User: The target is the bacterial septation protein SpoVG: MHITEVRITLRNDQKLRAFASITLDDCFVVRGLKVIEGSDRKMFVAMPSKKKTDGTYQDIAHPINNECRTILEDAVLTAYRKEKARQHSVVGSG

The starting nanobody is: QVQLVESGGGLVQPGRSLRLSCAASGYPLFKYNTAWYRQAPGKQRELVASINPLDGIKYADSVKGRFTISRDNGKNTVYLQMNSLKPEDTAVYYCNVPSLDYWGQGTQVTVSS

Predicted starting complex, target first:
């Protein structure tokens, strides 16, 4: 499984910093990933989720092992930092 | 592999407090929805409290104002502070990560005079 594209939509929020989508093997898209700034200002990625009937949330797509989650998270966070830098460069280039 | 271990249960008198802990190995809990459920003998398992990665919190109506869910990311642990305990809070309490369908083995809380 290869992540072949990551798209970032930046958000102007304290905790929810962006939405993301990933494309797998150039043929399958997962939308609704969230880039979150946690306590201690560490960034992480939450999976798209759906509200259950009991009011809790369950991920509708998620990695099933730590290796896969790390690969996915690193790709999304790398794309997030790149997009944030691109946006900053555009605003600051006046 | 993910393992969830609940602790902190016991026998207490009505009106007293207990603090339950759910410690995880394998995955960082703060990246997932984590929930406390309880099940009394002969009853369905019910949601008690949940916390999501955006720090959104939900409580069952029966425990609002008495129970508090929190977490310590450094210890990879989610807590349930249970104050003003009542006999009807008697149950086995379970920690769960709904997205991964992982359940702990449970910790018994018994509230009786």
């Amino acid at each position: 499984m290869h992540i072949t594209e990551v798209r970032i939509t930046l958000r102007n929020d304290q905790k929810l910093r962006a939405f993301a989508s990933i494309t797998l093997d150039d043929c399958f898209v997962v939308r609704g990933l969230k880039v979150i700034e946690g306590s201690d200002r560490k960034m992480f990625v939450a999976m798209p989720s759906k509200k259950k009937t009991d009011g809790t949330y369950q991920d509708i797509a998620h990695p099933i092992n730590n290796e896969c989650r790390t690969i996915l998270e690193d790709a999304v966070l790398t794309a997030y930092r790149k997009e944030k830098a691109r946006q900053h460069s555009v605003v600051g280039s006046g | 592999q993910v393992q969830l271990v609940e602790s902190g249960g016991g026998l207490v008198q009505p009106g007293r407090s207990l603090r339950l802990s759910c410690a995880a190995s394998g995955y960082p809990l703060f990246k997932y929805n984590t929930a406390w459920y309880r099940q009394a003998p002969g009853k369905q398992r019910e949601l008690v409290a949940s916390i999501n990665p955006l720090d959104g919190i939900k409580y069952a109506d029966s425990v609002k104002g008495r129970f508090t869910i929190s977490r310590d990311n450094g210890k990879n642990t989610v807590y349930l502070q249970m104050n003003s305990l009542k006999p009807e809070d008697t149950a086995v309490y379970y920690c769960n990560v709904p997205s991964l369908d992982y359940w702990g083995q449970g910790t018994q809380v018994t509230v009786s005079s």

Where do they meet?

Reply: The binder's three CDR loops and some framework cover a target surface that includes strand residues Ile36, Phe44 and Thr56 to Asp59, loop residues Lys15 and His62, and helical Asn66, Arg69 and Glu73. Numbering runs sequentially along each chain. All structures and binding effects here are computed, not measured.

User: Each variant is compared with the incumbent, the best design so far. What about Phe30 to Leu with Tyr32 to Leu, in CDR1?

Reply: Phe30 rests on target Phe44, while Tyr32 lies against target Arg69 and hydrogen-bonds to it. The modelled interface deteriorates. No reliable pose emerges, perhaps because leucine cannot replace these flat rings.

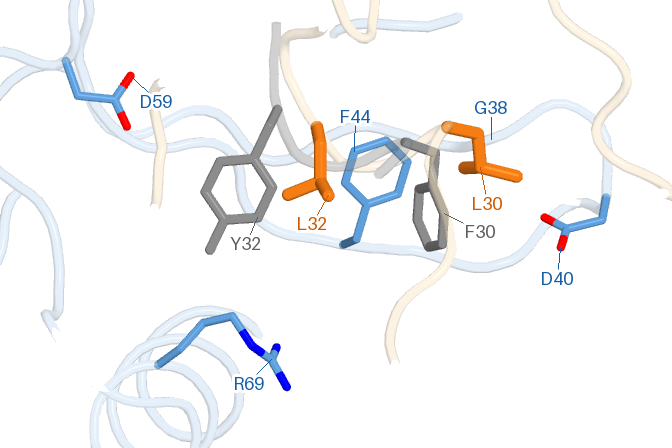
Phe30 to Leu and Tyr32 to Leu near target Phe44 and Arg69, with old side chains gray, new ones orange and target residues blue. Dashes in these pictures mark polar contacts in a single prediction; only those that persist from model to model count as bonds in the text.

User: Leu54 to Val in CDR2, with Ser99 to Gly in CDR3?

Reply: Leu54 touches target Lys15, Leu16 and Ile36; Ser99 hydrogen-bonds to target Asp59 and His62. The pair is expected to hurt. Placement becomes uncertain, possibly through shorter reach or a looser CDR3.

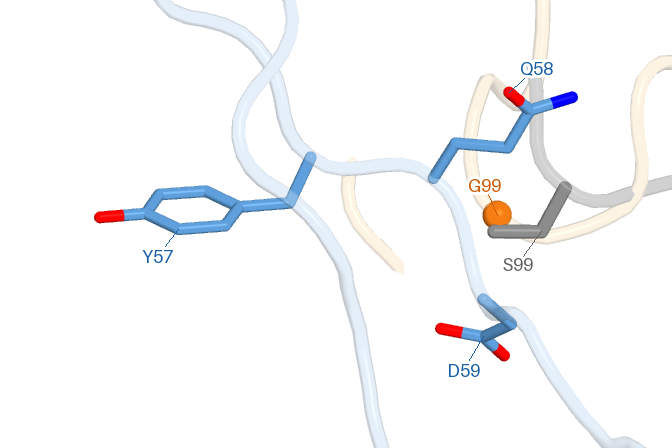
Ser99 to Gly beside target Gln58 and Asp59.

User: Lys31 to Val in CDR1, with Leu100 to Arg in CDR3?

Reply: Lys31 lies against target Phe44 and Arg69 and forms a salt bridge with Glu73; Leu100 grazes target His62. The modelled interface deteriorates, leaving no dependable pose. Valine cannot make that bridge, which may contribute.

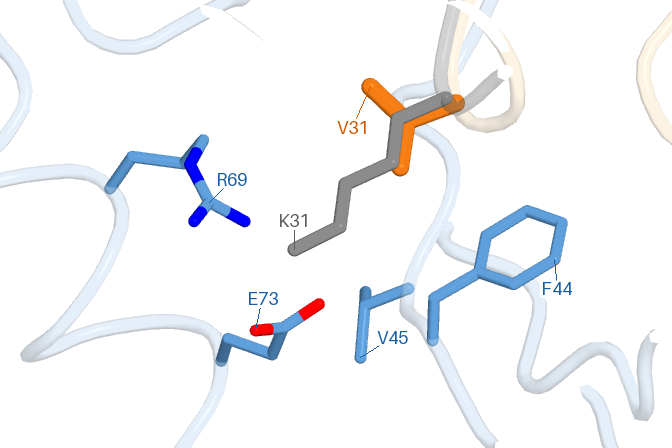
Lys31 to Val near target Phe44, Arg69 and Glu73.

User: Tyr27 to Phe in CDR1, with Ser99 to Met?

Reply: Tyr27 contacts target Asn66 and hydrogen-bonds to the Ile64 backbone; Ser99 bonds to target Asp59. These replacements are expected to hurt. The pose is unresolved, though methionine may be too bulky there.

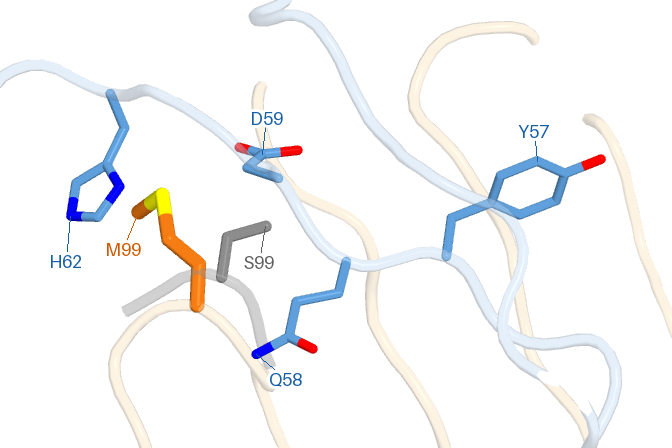
Ser99 to Met near target Asp59 and His62.

User: Gly26 to Tyr in CDR1, with Pro98 to Trp in CDR3?

Reply: Their backbones hydrogen-bond to target Asn66 and Gln58, respectively. The modelled interface deteriorates and has no convincing arrangement. Large rings could crowd such close approaches.

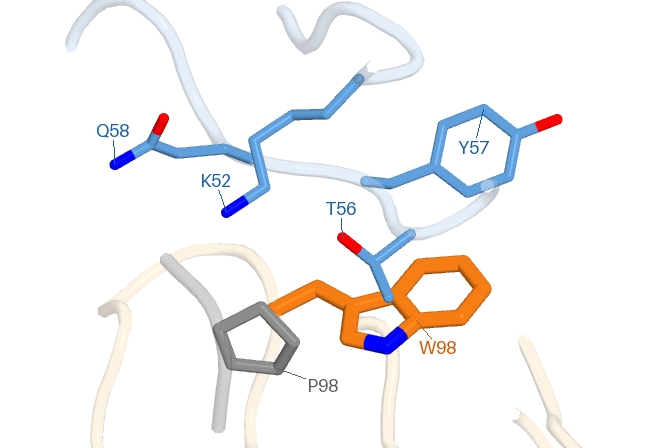
Pro98 to Trp near target Thr56 and Gln58.

User: Lys31 to Arg with Leu54 to Ile?

Reply: Lys31 pairs with target Glu73, and Leu54 nestles against target Lys15, Leu16 and Ile36. The combination is expected to hurt. There is no trustworthy pose, but with charge and hydrophobicity preserved, shape may matter.

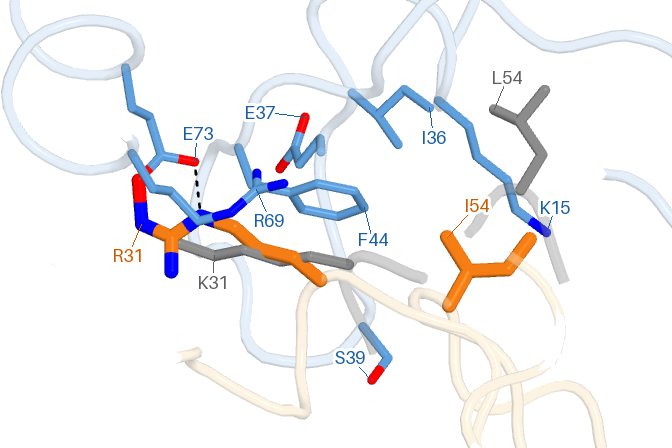
Lys31 to Arg and Leu54 to Ile near target Lys15, Ile36 and Glu73.

User: Pro53 to Tyr in CDR2, with Ser99 to Lys?

Reply: Pro53 sits on target Phe44 and Ala46, and Ser99 on target Asp59. The modelled interface deteriorates, so the starting design remains the incumbent. No firm pose results; either larger side chain might lack room.

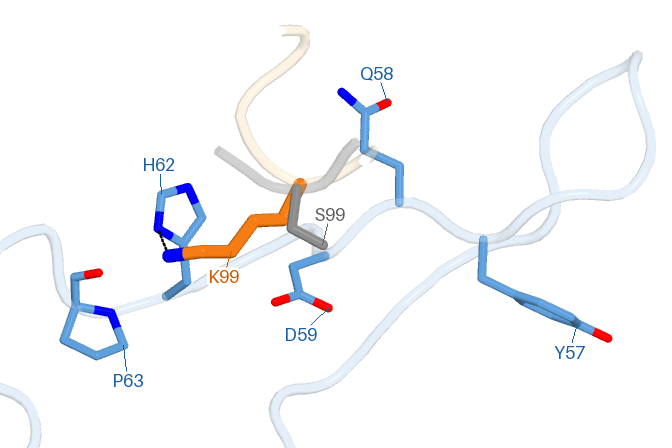
Ser99 to Lys near target Asp59 and His62.

User: Pro98 to Val with Leu100 to Ile?

Reply: Pro98 makes a backbone hydrogen bond to target Gln58, and Leu100 only brushes target His62. The modelled interface improves greatly, making this the incumbent.

Val98 contacts target Thr56, and Ile100 settles against His62. Binder Ser99 now bonds backbone to backbone with target Asp59, replacing its earlier bond to that backbone, while binder Tyr27 loses its bond to target Ile64. Both new residues are beta-branched and favor extended chains, so CDR3 may align better with the target strand. Neither earns the credit alone.

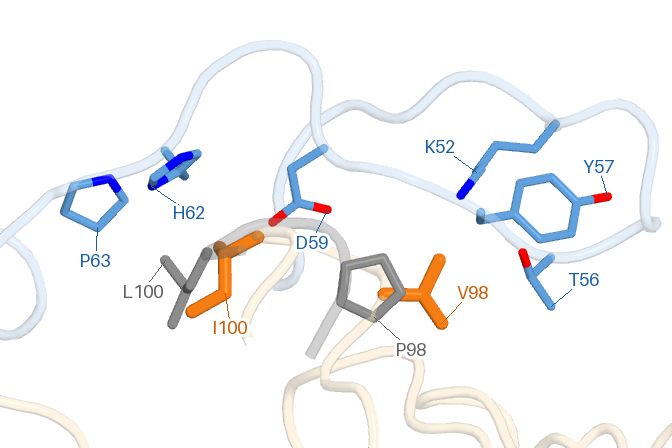
Pro98 to Val and Leu100 to Ile near target Thr56, Asp59 and His62.

User: Pro53 to Val with Gly56 to Arg, both in CDR2?

Reply: Pro53 now rests on target Phe44 alone, and Gly56 has no lasting contact. This variant is expected to help greatly and becomes the incumbent.

Val53 reaches both Ile36 and Phe44 of the target, plausibly covering that hydrophobic patch better. Arg56 finds no steady partner, though it may contribute indirectly. Binder Asn33 and Lys58 stop leaning on target Tyr57 and Gly55, respectively.

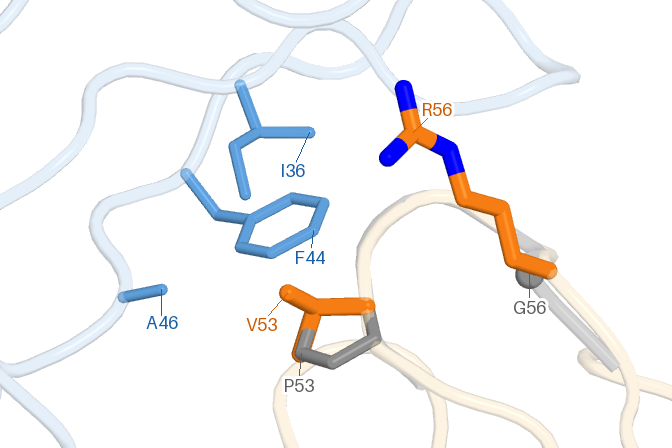
Pro53 to Val and Gly56 to Arg, with target Ile36, Phe44 and Ala46.

User: Tyr32 to Phe with Ser99 to Thr?

Reply: Tyr32 touches and hydrogen-bonds to target Arg69; Ser99 pairs with the target Asp59 backbone. The modelled interface deteriorates sharply. Phe32 keeps the contact without the bond, and binder Lys31 leaves Arg69. Thr99 retains the backbone pairing and presses on Asp59. Either the missing hydroxyl or the added methyl could be responsible.

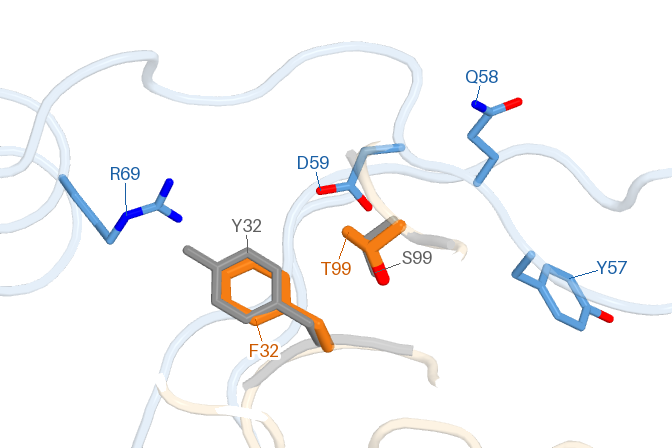
Tyr32 to Phe and Ser99 to Thr near target Arg69 and Asp59.

User: Gly26 to Thr with Ile100 to Ala?

Reply: Gly26 bonds to target Asn66, and Ile100 lies against target His62. Together they are expected to hurt badly. Thr26 keeps the bond, but Ala100 hardly reaches His62. That lost packing may explain it, despite added contacts from binder Val98 and Ser99 to target Gln58 and Asp59.

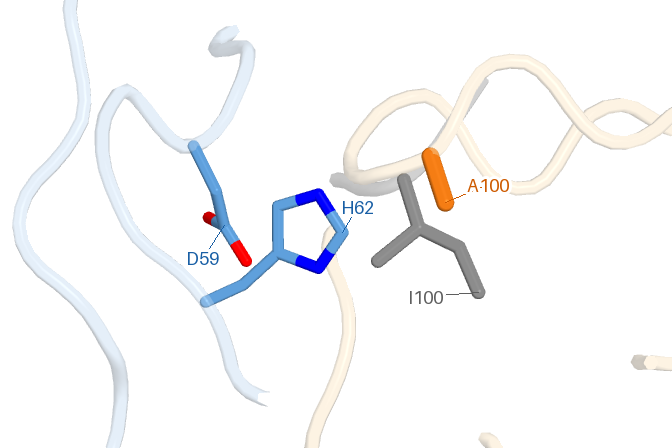
Ile100 to Ala near target Asp59 and His62.

User: Asp55 to Glu in CDR2, with Asp101 to Asn in CDR3?

Reply: Asp55 forms a salt bridge with target Lys15; Asp101 skims target Gln58. The modelled interface is essentially unchanged, and the incumbent stays. Glu55 keeps the bridge and adds a hydrogen bond to target Ser39, while Asn101 remains peripheral. Either acid seems able to serve Lys15.

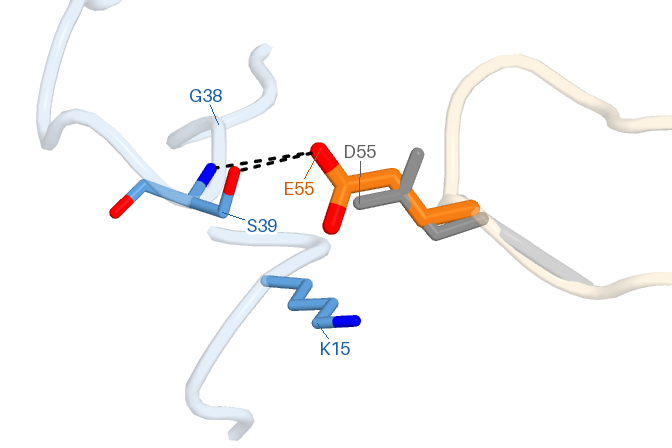
Asp55 to Glu near target Lys15 and Ser39.

User: Lys58 to Tyr in CDR2, with Asp101 to His?

Reply: Lys58 lightly touches target Asp54 and Gly55, and Asp101 target Gln58. The modelled interface deteriorates severely, with no credible pose. Such faint contacts do not explain the drop.

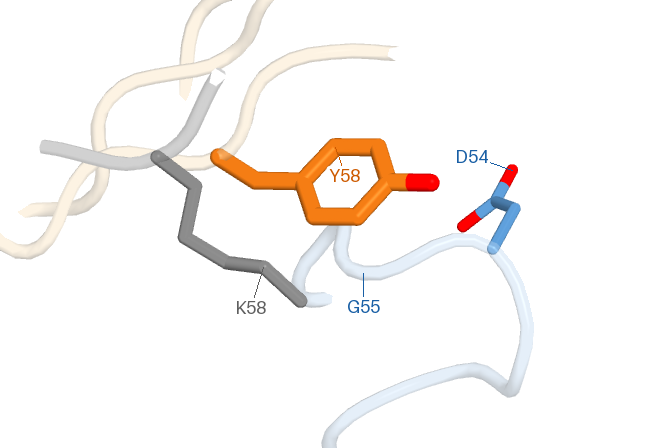
Lys58 to Tyr beside target Asp54 and Gly55.

User: Tyr32 to Thr with Asp101 to Asn?

Reply: Tyr32 lies on target Arg69, and Asp101 just meets target Gln58. This pair is expected to hurt considerably. Asn101 stays marginal, but Thr32 loses steady contact. Binder Pro28 replaces Lys31 against Arg69, and binder Gly26 loses its bond to target Asn66. Since Asn101 appeared in a neutral variant, the missing ring is the likelier cause.

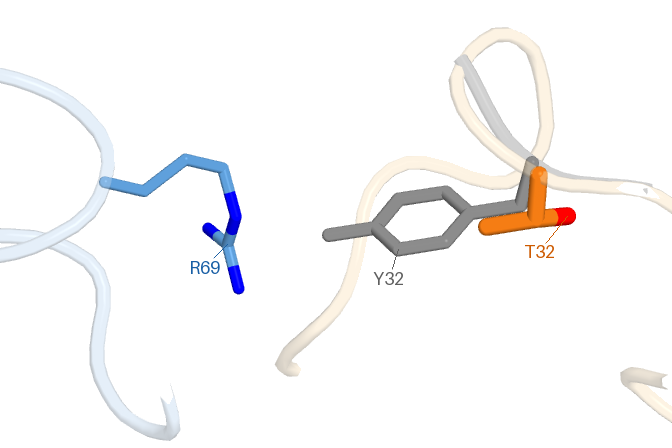
Tyr32 to Thr beside target Arg69.

User: Asn33 to Asp in CDR1, with Val53 back to Pro?

Reply: Asn33 hydrogen-bonds to the target Tyr57 backbone; Val53 covers target Ile36 and Phe44. The modelled interface deteriorates markedly. Asp33 keeps the bond and leans on Tyr57, and binder Lys58 gains a bond to the target Asp54 backbone, but Pro53 loses Ile36. This supports a role for valine, although the new charge at 33 could also cost something.

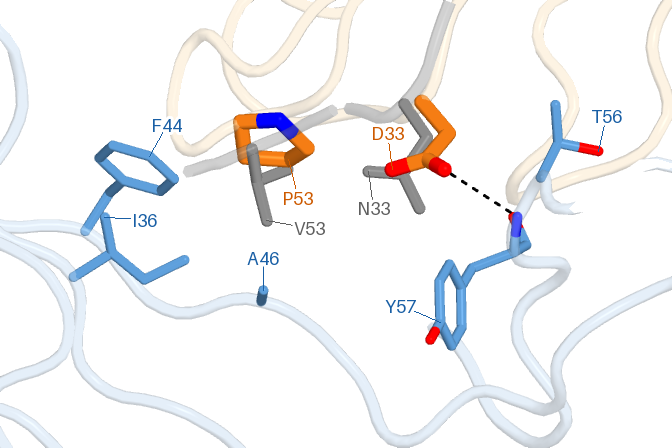
Asn33 to Asp and Val53 to Pro near target Tyr57, Ile36 and Phe44.

User: Tyr32 to Phe with Asn52 to Asp in CDR2?

Reply: Tyr32 contacts and bonds to target Arg69, while Asn52 has no steady partner. The modelled interface improves, giving a new incumbent.

Phe32 stays on Arg69, binder Tyr27 joins it, and binder Lys31 withdraws, perhaps easing repulsion between positive charges. Binder Gln1 and Val98 gain contacts with target Ile64 and Gln58. Asp52 has no steady contact, so its role is unclear. Phe32 also appeared in the poor Thr99 variant, which now casts suspicion on threonine.

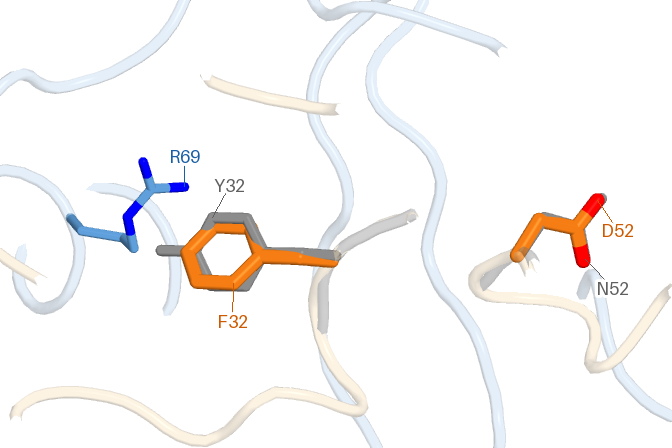
Tyr32 to Phe and Asn52 to Asp, with target Arg69.

User: Which design is best overall?

Reply: That one, carrying Phe32, Asp52, Val53, Arg56, Val98 and Ile100. Its modelled interface is confident and far better than the start's: QVQLVESGGGLVQPGRSLRLSCAASGYPLFKFNTAWYRQAPGKQRELVASIDVLDRIKYADSVKGRFTISRDNGKNTVYLQMNSLKPEDTAVYYCNVVSIDYWGQGTQVTVSS

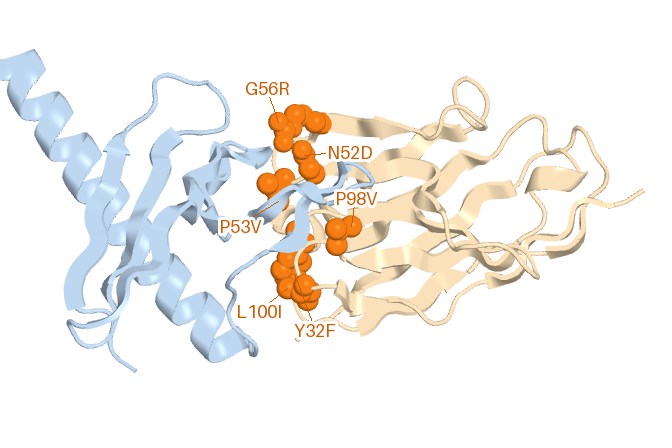
The final complex, with target pale blue, binder pale orange and changed side chains as orange spheres.

User: What does this target want from a binder?

Reply: The predictions favor beta-branched hydrophobic residues at binder positions 53, 98 and 100, facing target Ile36 and Phe44, Thr56 and Gln58, and His62, respectively. They favor a small serine at 99, paired with the target Asp59 backbone, and an aromatic ring at 32 against target Arg69.

The best design also keeps Gly26 by target Asn66, Phe30 on Phe44, Leu54 on Leu16 and Ile36, Lys31 opposite Glu73 and an acid at 55 opposite Lys15.

The predictions discourage replacing Ser99, removing the ring at 32, shrinking Ile100, or adding large rings at 26, 53 or 98. Replacements all came in pairs, so each single-position preference remains an inference.